# Designing a Minibinder for the Phe65 Loop and Trp53 Patch of a Type III Restriction Enzyme Subunit

The target is a bacterial protein of the type III restriction enzyme res subunit family, possibly one domain of it. The binder is a 64-residue minibinder.

Target sequence: MPEKEASFTEDFEKIDGIAKNVYEEFYNRKQYLGKENEEKFIKFLESQKNIIWWHKQDDSGRNTFAIEYFDTQEKKSRLFYPDFIIKTKDKIFLLDPKNDITAKSKETADKNNALQKWIKKNLSKYDFEIIGGIVIEKYPSWIINKKDNYVYENEKDWKLLEI

Starting binder sequence: MEIRIIRKGKRTREGQSDAFLAAFAEMAKRGLHPRDYRVRLEIIFDGDYLTLILRFRPKKKKRQ

Here is the predicted structure of the unmutated complex.
Amino acid sequence: MPEKEASFTEDFEKIDGIAKNVYEEFYNRKQYLGKENEEKFIKFLESQKNIIWWHKQDDSGRNTFAIEYFDTQEKKSRLFYPDFIIKTKDKIFLLDPKNDITAKSKETADKNNALQKWIKKNLSKYDFEIIGGIVIEKYPSWIINKKDNYVYENEKDWKLLEI
Amino acid sequence: MEIRIIRKGKRTREGQSDAFLAAFAEMAKRGLHPRDYRVRLEIIFDGDYLTLILRFRPKKKKRQ
């Protein structure tokens, strides 16, 4: 079950103090942009009583859930892999934590717009509710944007993340 | 001792994502919690189709 084969050990490290990851042991990449912000989000998730499990998708090629989106800057289709997939009793959350700089990007807008469209299209396909969005930190918690026309600066679109 | 959740789908991005979500949601519905079970994911591709398998083995002891 530890899927971290010897070939991943150099770039990955085991993260201690993890109780709710979908796998018995959680390994994360040692270095990447936004790691500190993501570690704060993992701590937040570990503190949430309603979470049955969470799964972090990584860039190792084992990403298994993705949504196609059109990148309006590069003018081509790309895949969006939400960083976190989270299960509670009756809901699945598809969440992508960003810092303020990346949350402002056009790429983030394209990703979130496609995510909301995907959720609407698939709303009745499953026997659980699907909630998705971009999340940013608002101490001591996090806020989520679920608008299908993503405008970072519109403060009304950001709501407390309730798991 | 091994419990399996199996989902088949078309070998497309949509089919893979659907199988993934359905399998992991069923895991929680069945009470196969990660605190009690070791979980492994396998995806098998066969022509135009895929089979996604979650495998669950009970954890034997609290220390190893």

This site poses a mixed chemical problem. The target offers nonpolar and aromatic surface at Val22, Tyr23, Trp53, Phe65, Trp118 and Phe128, but scatters charge among it: Glu24, Glu68 and Asp127 are acidic, Lys87 and Lys125 basic. The loop around Thr64 also exposes backbone that wants hydrogen-bonding partners. A binder must cover the greasy patches without leaving the polar groups unsatisfied.

The starting binder lays one helix across the Phe65 loop and Trp118, while a loop and a strand reach Val22, Tyr23 and Glu24. Structures and binding effects alike come from computational prediction; they are plausible estimates, and nothing here has been measured. Each mutant is compared with the incumbent, the best design so far.

## The helix start and the Trp53 patch

The first mutant, R13H, is predicted to bind more tightly than the starting design, and becomes the incumbent. Arg13, near the start of the binder's helix, hydrogen-bonds to the backbone of target Thr64 and packs on Ala66. His13 instead packs on the target's Glu68 and Leu79, while the binder's Gln16 takes up the hydrogen bond to Thr64. The smaller aromatic ring probably suits this mixed surface, with Gln16 covering the polar need.

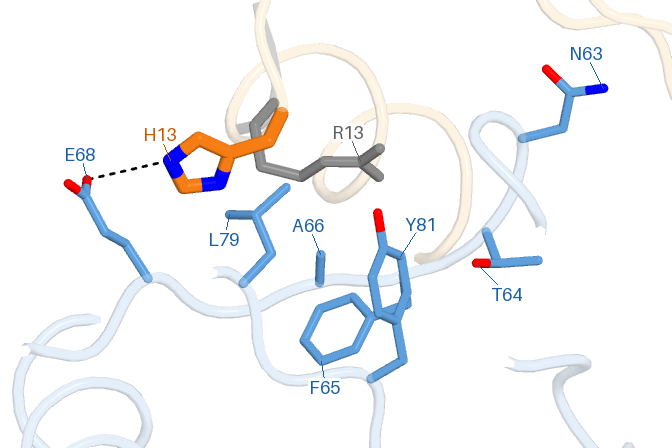
R13H in close-up, with the old side chain gray, the new one orange and target residues including Thr64, Glu68 and Leu79 blue. The close-ups each come from a single predicted structure, whose polar contacts are dashed; the text goes by what most predictions agree on, which may be fewer bonds.

F24Y is expected to be a weaker binder, so Phe24 stays. This helix residue packs on the target's Val22 and Trp53. Tyr24 keeps both contacts and adds a hydrogen bond to target Tyr23, so the contacts do not explain the loss. One possibility is that the added hydroxyl is poorly suited to a largely nonpolar patch.

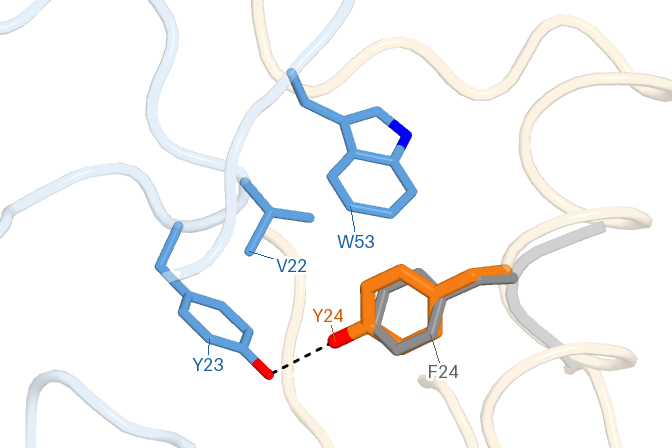
F24Y in close-up beside the target's Val22, Tyr23 and Trp53.

## The strand, Lys125 and the loop proline

L41V + E42Q is strongly disfavored by the calculation, and neither substitution is kept. On the binder's second strand, Leu41 packs on target Tyr23, whereas Glu42 has only a slight contact with Pro2. The mutant's modelled placement is too uncertain to read new contacts. Valine's smaller side chain may fill the space by Tyr23 less well, but the pair cannot be separated.

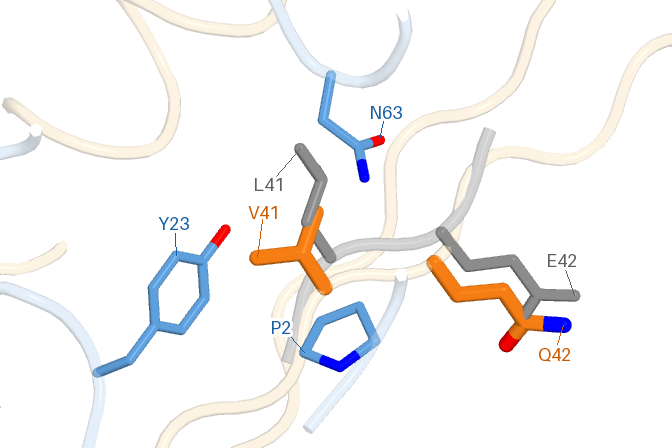
L41V and E42Q in close-up, with the target's Pro2, Tyr23 and Asn63.

D18F is predicted to diminish binding, and the incumbent keeps its aspartate. Asp18, on the helix, forms a salt bridge with the target's Lys125. Phe18 packs on Tyr126 instead, and the binder's Leu21 gains contact with Ile92. The likely cost is the lost charge pairing, which the extra nonpolar contact does not appear to repay.

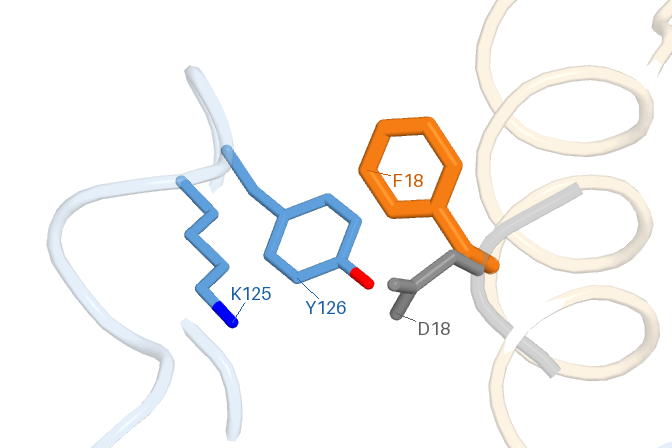
D18F in close-up, with the target's Lys125 and Tyr126.

P34L is predicted to be severely damaging, and Pro34 remains. This residue sits in the loop after the helix, packing on the target's Val22 and Trp53. Leucine is also nonpolar, so lost greasiness is not an obvious explanation. Proline's restricted backbone may help hold the loop in shape; the mutant's uncertain pose leaves that as an inference.

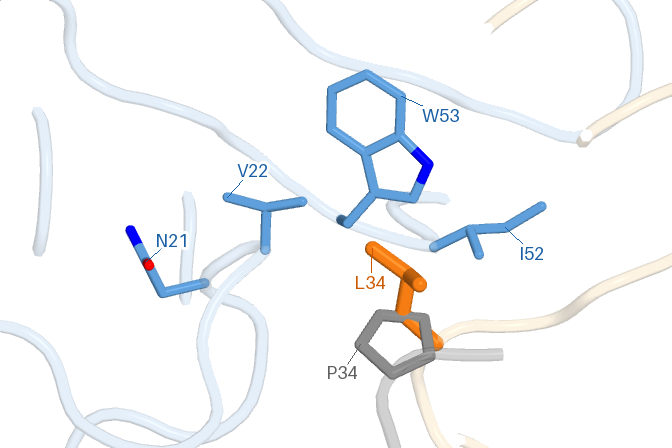
P34L in close-up, with target residues including Val22, Ile52 and Trp53.

## The polar stretch facing Thr64 to Glu68

Q16Y + S17Y is predicted to bind far more weakly, so both positions revert. In the incumbent, Gln16 hydrogen-bonds to the backbone of target Thr64; Ser17 packs on Phe65 and hydrogen-bonds to the backbone of Ala66. Two bulky tyrosines probably crowd this stretch, though no dependable pose shows how, and their separate effects are unknown.

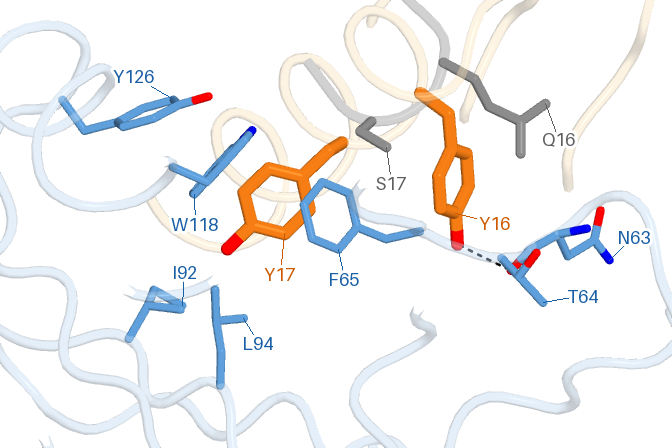
Q16Y and S17Y in close-up, with target residues including Thr64, Phe65 and Ala66.

E14N is expected to be a much weaker binder, and Glu14 is retained. The result is surprising on charge alone: Glu14 lies near the target's Glu68, an unfavorable pairing of like charges, and asparagine removes it. Asn14 makes no steady contact with the target. Nothing in the contacts accounts for so large a loss.

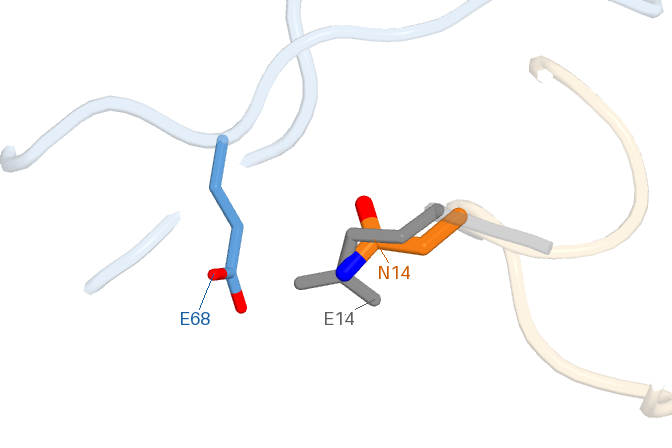
E14N in close-up, with the target's Glu68.

S17I + R40K is heavily disfavored by the calculation and is not carried forward. Ile17 cannot supply the side-chain hydrogen bond that Ser17 gives to the backbone of target Ala66, a plausible part of the loss. Arg40, on the strand, makes only slight contacts with the target's Pro2, Glu3 and Tyr23. With no reliable pose, the blame cannot be divided.

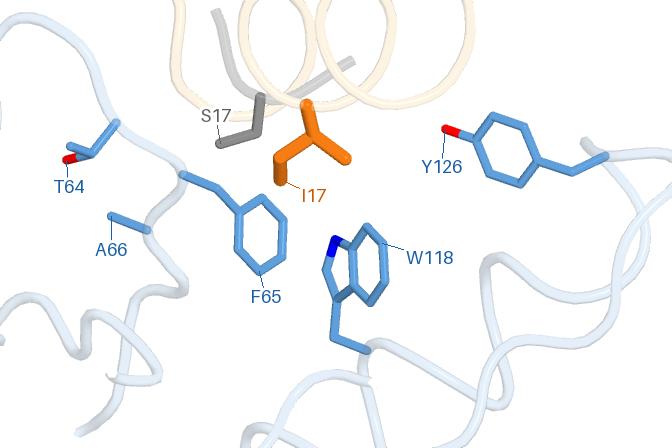
S17I in close-up, with target residues including Thr64, Phe65 and Ala66.

Q16F, tested alone, is predicted to be highly damaging, so Gln16 stays. Phenylalanine has no polar side-chain group to replace glutamine's hydrogen bond to the backbone of target Thr64. That loss, perhaps together with the added bulk, is a reasonable explanation, although the mutant's position on the target is unresolved.

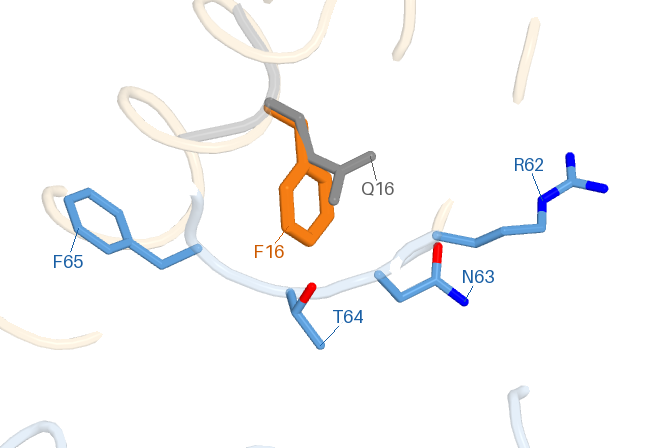
Q16F in close-up, with target residues including Asn63, Thr64 and Phe65.

## Leu21 and the strand beside Tyr23

L21V is predicted to cut binding sharply, and the incumbent keeps leucine. Leu21, in the middle of the helix, packs on the target's Phe65, Trp118 and Tyr126. Valine is still nonpolar but smaller, so it may fill this aromatic pocket less completely. The model gives no trustworthy pose to confirm it.

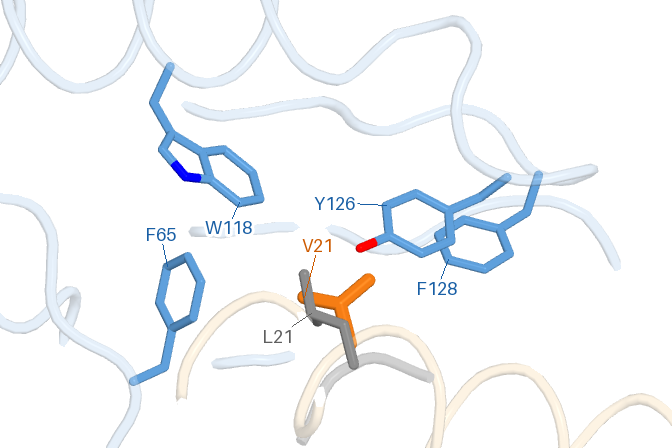
L21V in close-up, with the target's Phe65, Trp118, Tyr126 and Phe128.

V39K is expected to be a far weaker binder, and Val39 remains. On the strand, valine packs on target Tyr23. Lys39 still does so, and adds packing on Val22 and a hydrogen bond to that residue's backbone. Elsewhere, the binder's His13 loses Glu68 and Pro34 loses Val22. Placing a charge where a nonpolar side chain sat may cost more than the new contacts return.

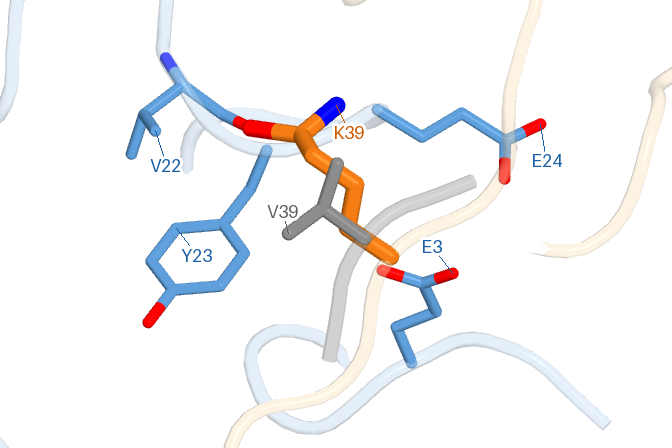
V39K in close-up, with the target's Glu3, Val22, Tyr23 and Glu24.

P34L + E42D is predicted to be very damaging, so neither change is adopted. It repeats the leucine substitution at the loop proline that meets target Val22 and Trp53, now alongside a shorter acidic side chain near Pro2. P34L alone is already strongly disfavored, so the result fits that earlier one; any contribution from E42D is hidden, and the pose is again unclear.

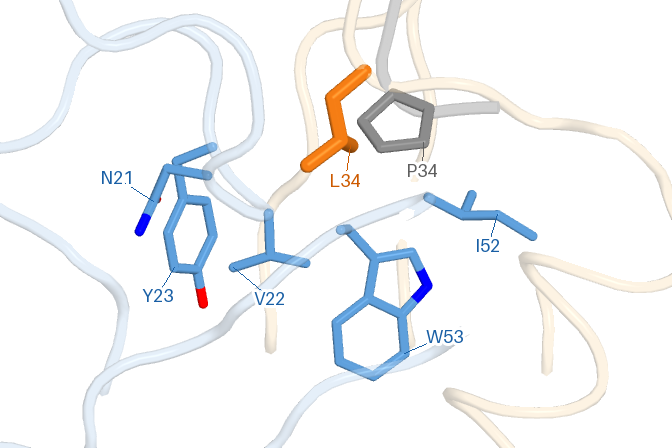
P34L in close-up, with target residues including Val22, Tyr23 and Trp53.

## Phe20 and the Phe65 loop

F20L + K61R is predicted to boost binding, and both substitutions enter the incumbent. Phe20, on the helix, packs on the target's His55, Phe65 and Ile85. Leu20 covers Thr64 and Phe65 instead, while the binder's Phe24 loses its contact with Val22. A smaller nonpolar side chain may fit this loop better. Residue 61 makes no steady target contact before or after, and the pair does not reveal which change helps.

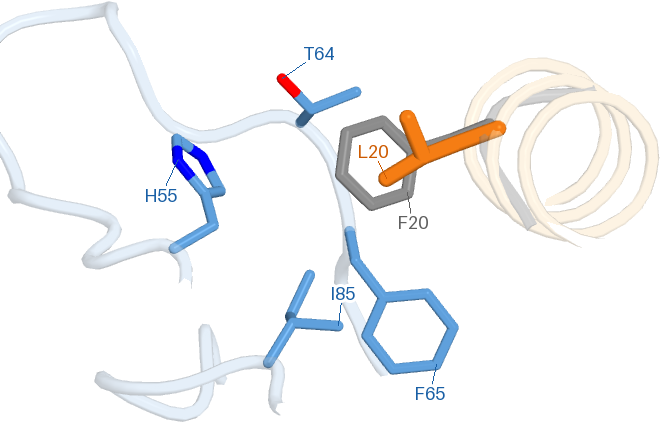
F20L in close-up, with the target's His55, Thr64, Phe65 and Ile85.

S17D + L21N is predicted to bind far more weakly, and both original residues stay. Ser17 serves Phe65 and the backbone of Ala66 on the target; Leu21 serves Phe65, Trp118 and Tyr126. Adding a charge and a polar amide to this aromatic surroundings is a plausible problem, but the new pose is unreliable and the effects are joined.

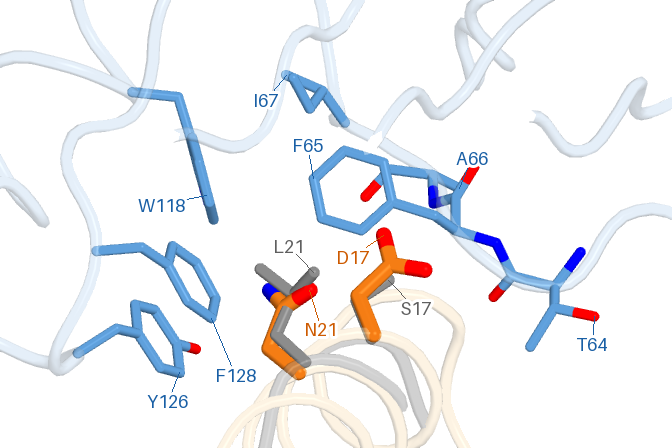
S17D and L21N laid onto the earlier design's pose, with target residues including Phe65, Trp118 and Tyr126.

## From Ala25 to the His33 loop, and the helix start again

A25Y + H33M is strongly disfavored by the calculation, leaving the incumbent unchanged. Ala25, on the helix, packs on target Phe128. Tyr25 adds contacts with Tyr126 and Asp127, including a hydrogen bond to Asp127, while Met33 keeps His33's packing on Ile52. More contact does not mean a better prediction here. Tyrosine's bulk may be hard to accommodate, but the pair leaves this open.

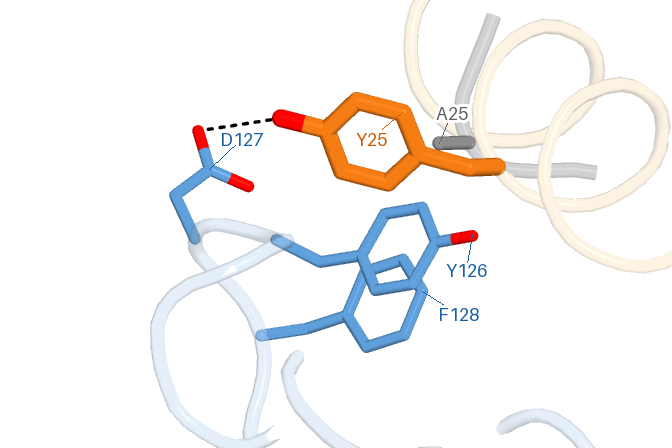
A25Y in close-up, with the target's Tyr126, Asp127 and Phe128.

R35D is predicted to be advantageous and is carried forward. Residue 35 lies in the loop leading to the strand and has no steady target contact as either arginine or aspartate. The binder's Lys59 even loses a salt bridge with target Glu24. The contacts therefore do not explain the gain.

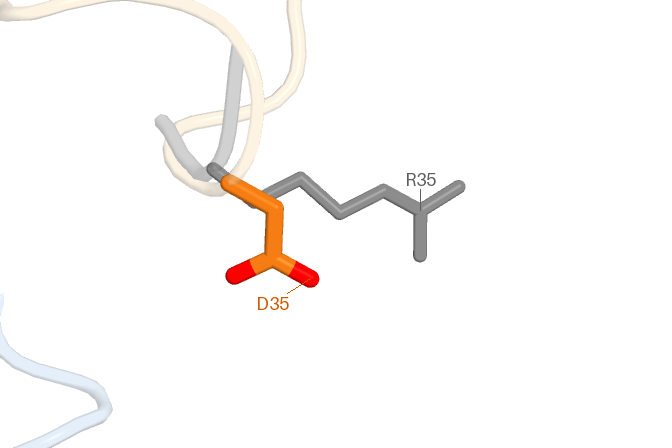
R35D in close-up, with no target residue near enough to be drawn.

H33R + K62R is expected to be a much weaker binder and is set aside. His33 packs on the target's Ile52; Arg33 makes no steady contact, though the binder's Ile43 gains packing on Asn63. Losing the Ile52 contact may contribute. Residue 62 has no steady contact in either form, but its effect is not isolated.

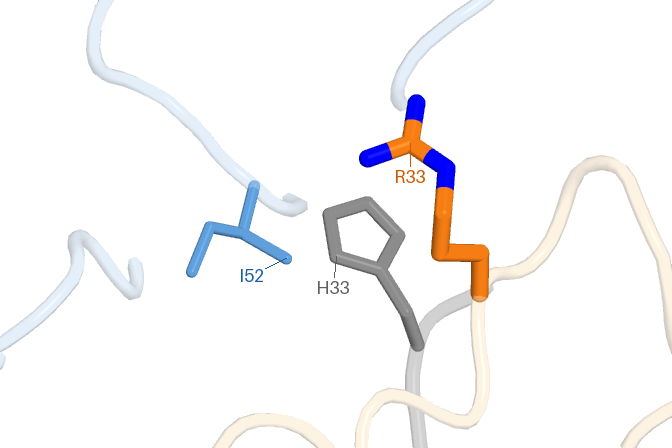
H33R in close-up, with the target's Ile52.

S17N + H33R is predicted to diminish binding greatly, so Ser17 and His33 remain. Asn17 keeps both the packing on target Phe65 and the hydrogen bond to the backbone of Ala66. Arg33 again loses Ile52, a possible common factor with the preceding mutant. Glu14 gains a salt bridge with the target's Lys125, yet the overall prediction is still poor.

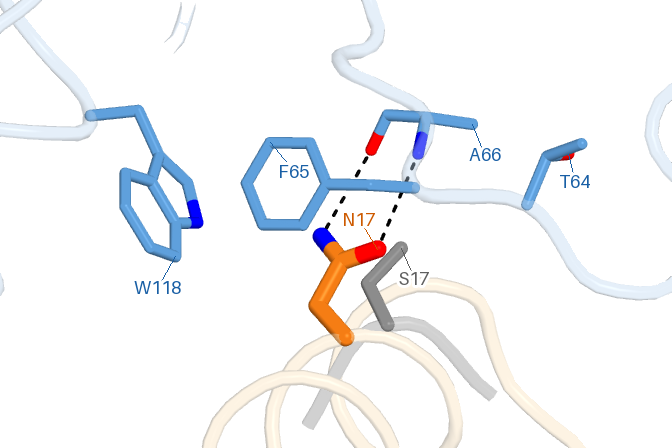
S17N in close-up, with the target's Thr64, Phe65, Ala66 and Trp118.

H13Q + Q16F is predicted to be severely damaging, and neither substitution is kept. His13 packs on the target's Glu68 and Leu79, while Gln16 bonds to the backbone of Thr64. Q16F alone is strongly disfavored in an earlier incumbent, so it may well drive this result. The uncertain pose says nothing clear about Gln13.

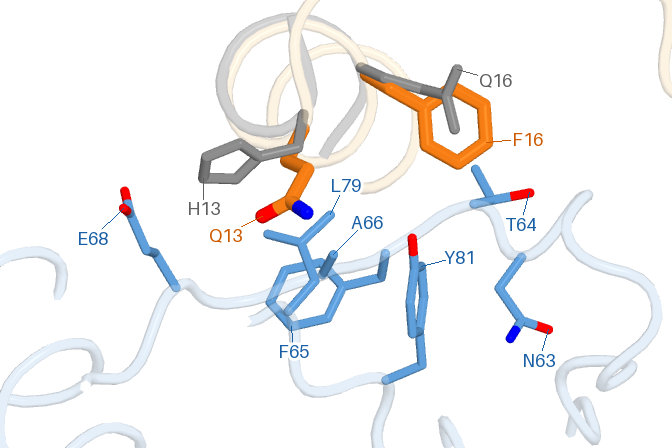
H13Q and Q16F laid onto the earlier design's pose, with target residues including Thr64, Glu68 and Leu79.

## The overall best design

The best design is the incumbent carrying R13H + F20L + K61R + R35D. It is predicted to bind far more tightly than the starting binder, with a confidently modelled interface.

Final binder sequence: MEIRIIRKGKRTHEGQSDALLAAFAEMAKRGLHPDDYRVRLEIIFDGDYLTLILRFRPKKRKRQ

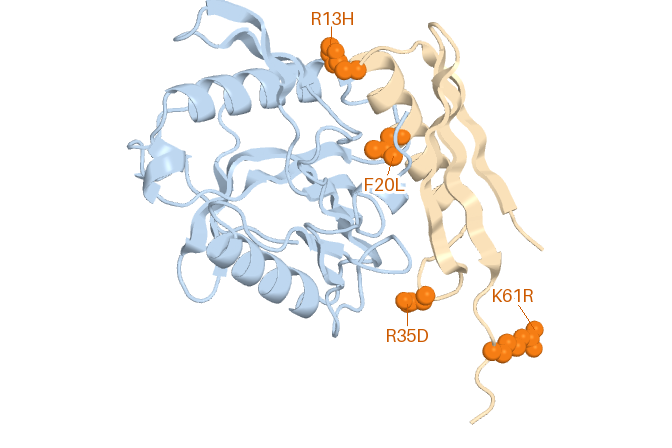
The whole final complex, with the target pale blue, the binder pale orange and the side chains that differ from the start shown as orange spheres.

## What this target wants from a binder

The predictions favor a helix that alternates polar and nonpolar roles. Near its start, His13 is preferred to arginine against target Glu68 and Leu79. Gln16 should keep its polar side chain for the backbone of Thr64; phenylalanine there is disfavored even alone. Ser17 is best left small and polar, although every alternative was tested with a partner. Asp18 should remain acidic to pair with the target's Lys125. Glu14 is also worth keeping, for reasons the contacts do not show.

For the nonpolar surface, the predictions favor leucine at 21 against Phe65, Trp118 and Tyr126, and phenylalanine at 24 against Trp53. Leucine at 20 looks favorable, but its gain is shared with K61R. Ala25 is the cautious choice beside Phe128, since the only larger residue tried came with another change.

Beyond the helix, Pro34 should stay, with His33 beside it to cover Ile52; the evidence for His33 comes only from paired changes. On the strand, Val39 is preferred to lysine against Tyr23, and Leu41 is prudent to retain. Asp35 is favored without a visible contact to explain it.

Above all, avoid bulk at the Thr64 backbone, charge in place of Val39, and trimming Leu21. Extra contacts alone are a poor guide: F24Y, V39K and A25Y + H33M all gain some, yet all are predicted to bind more weakly.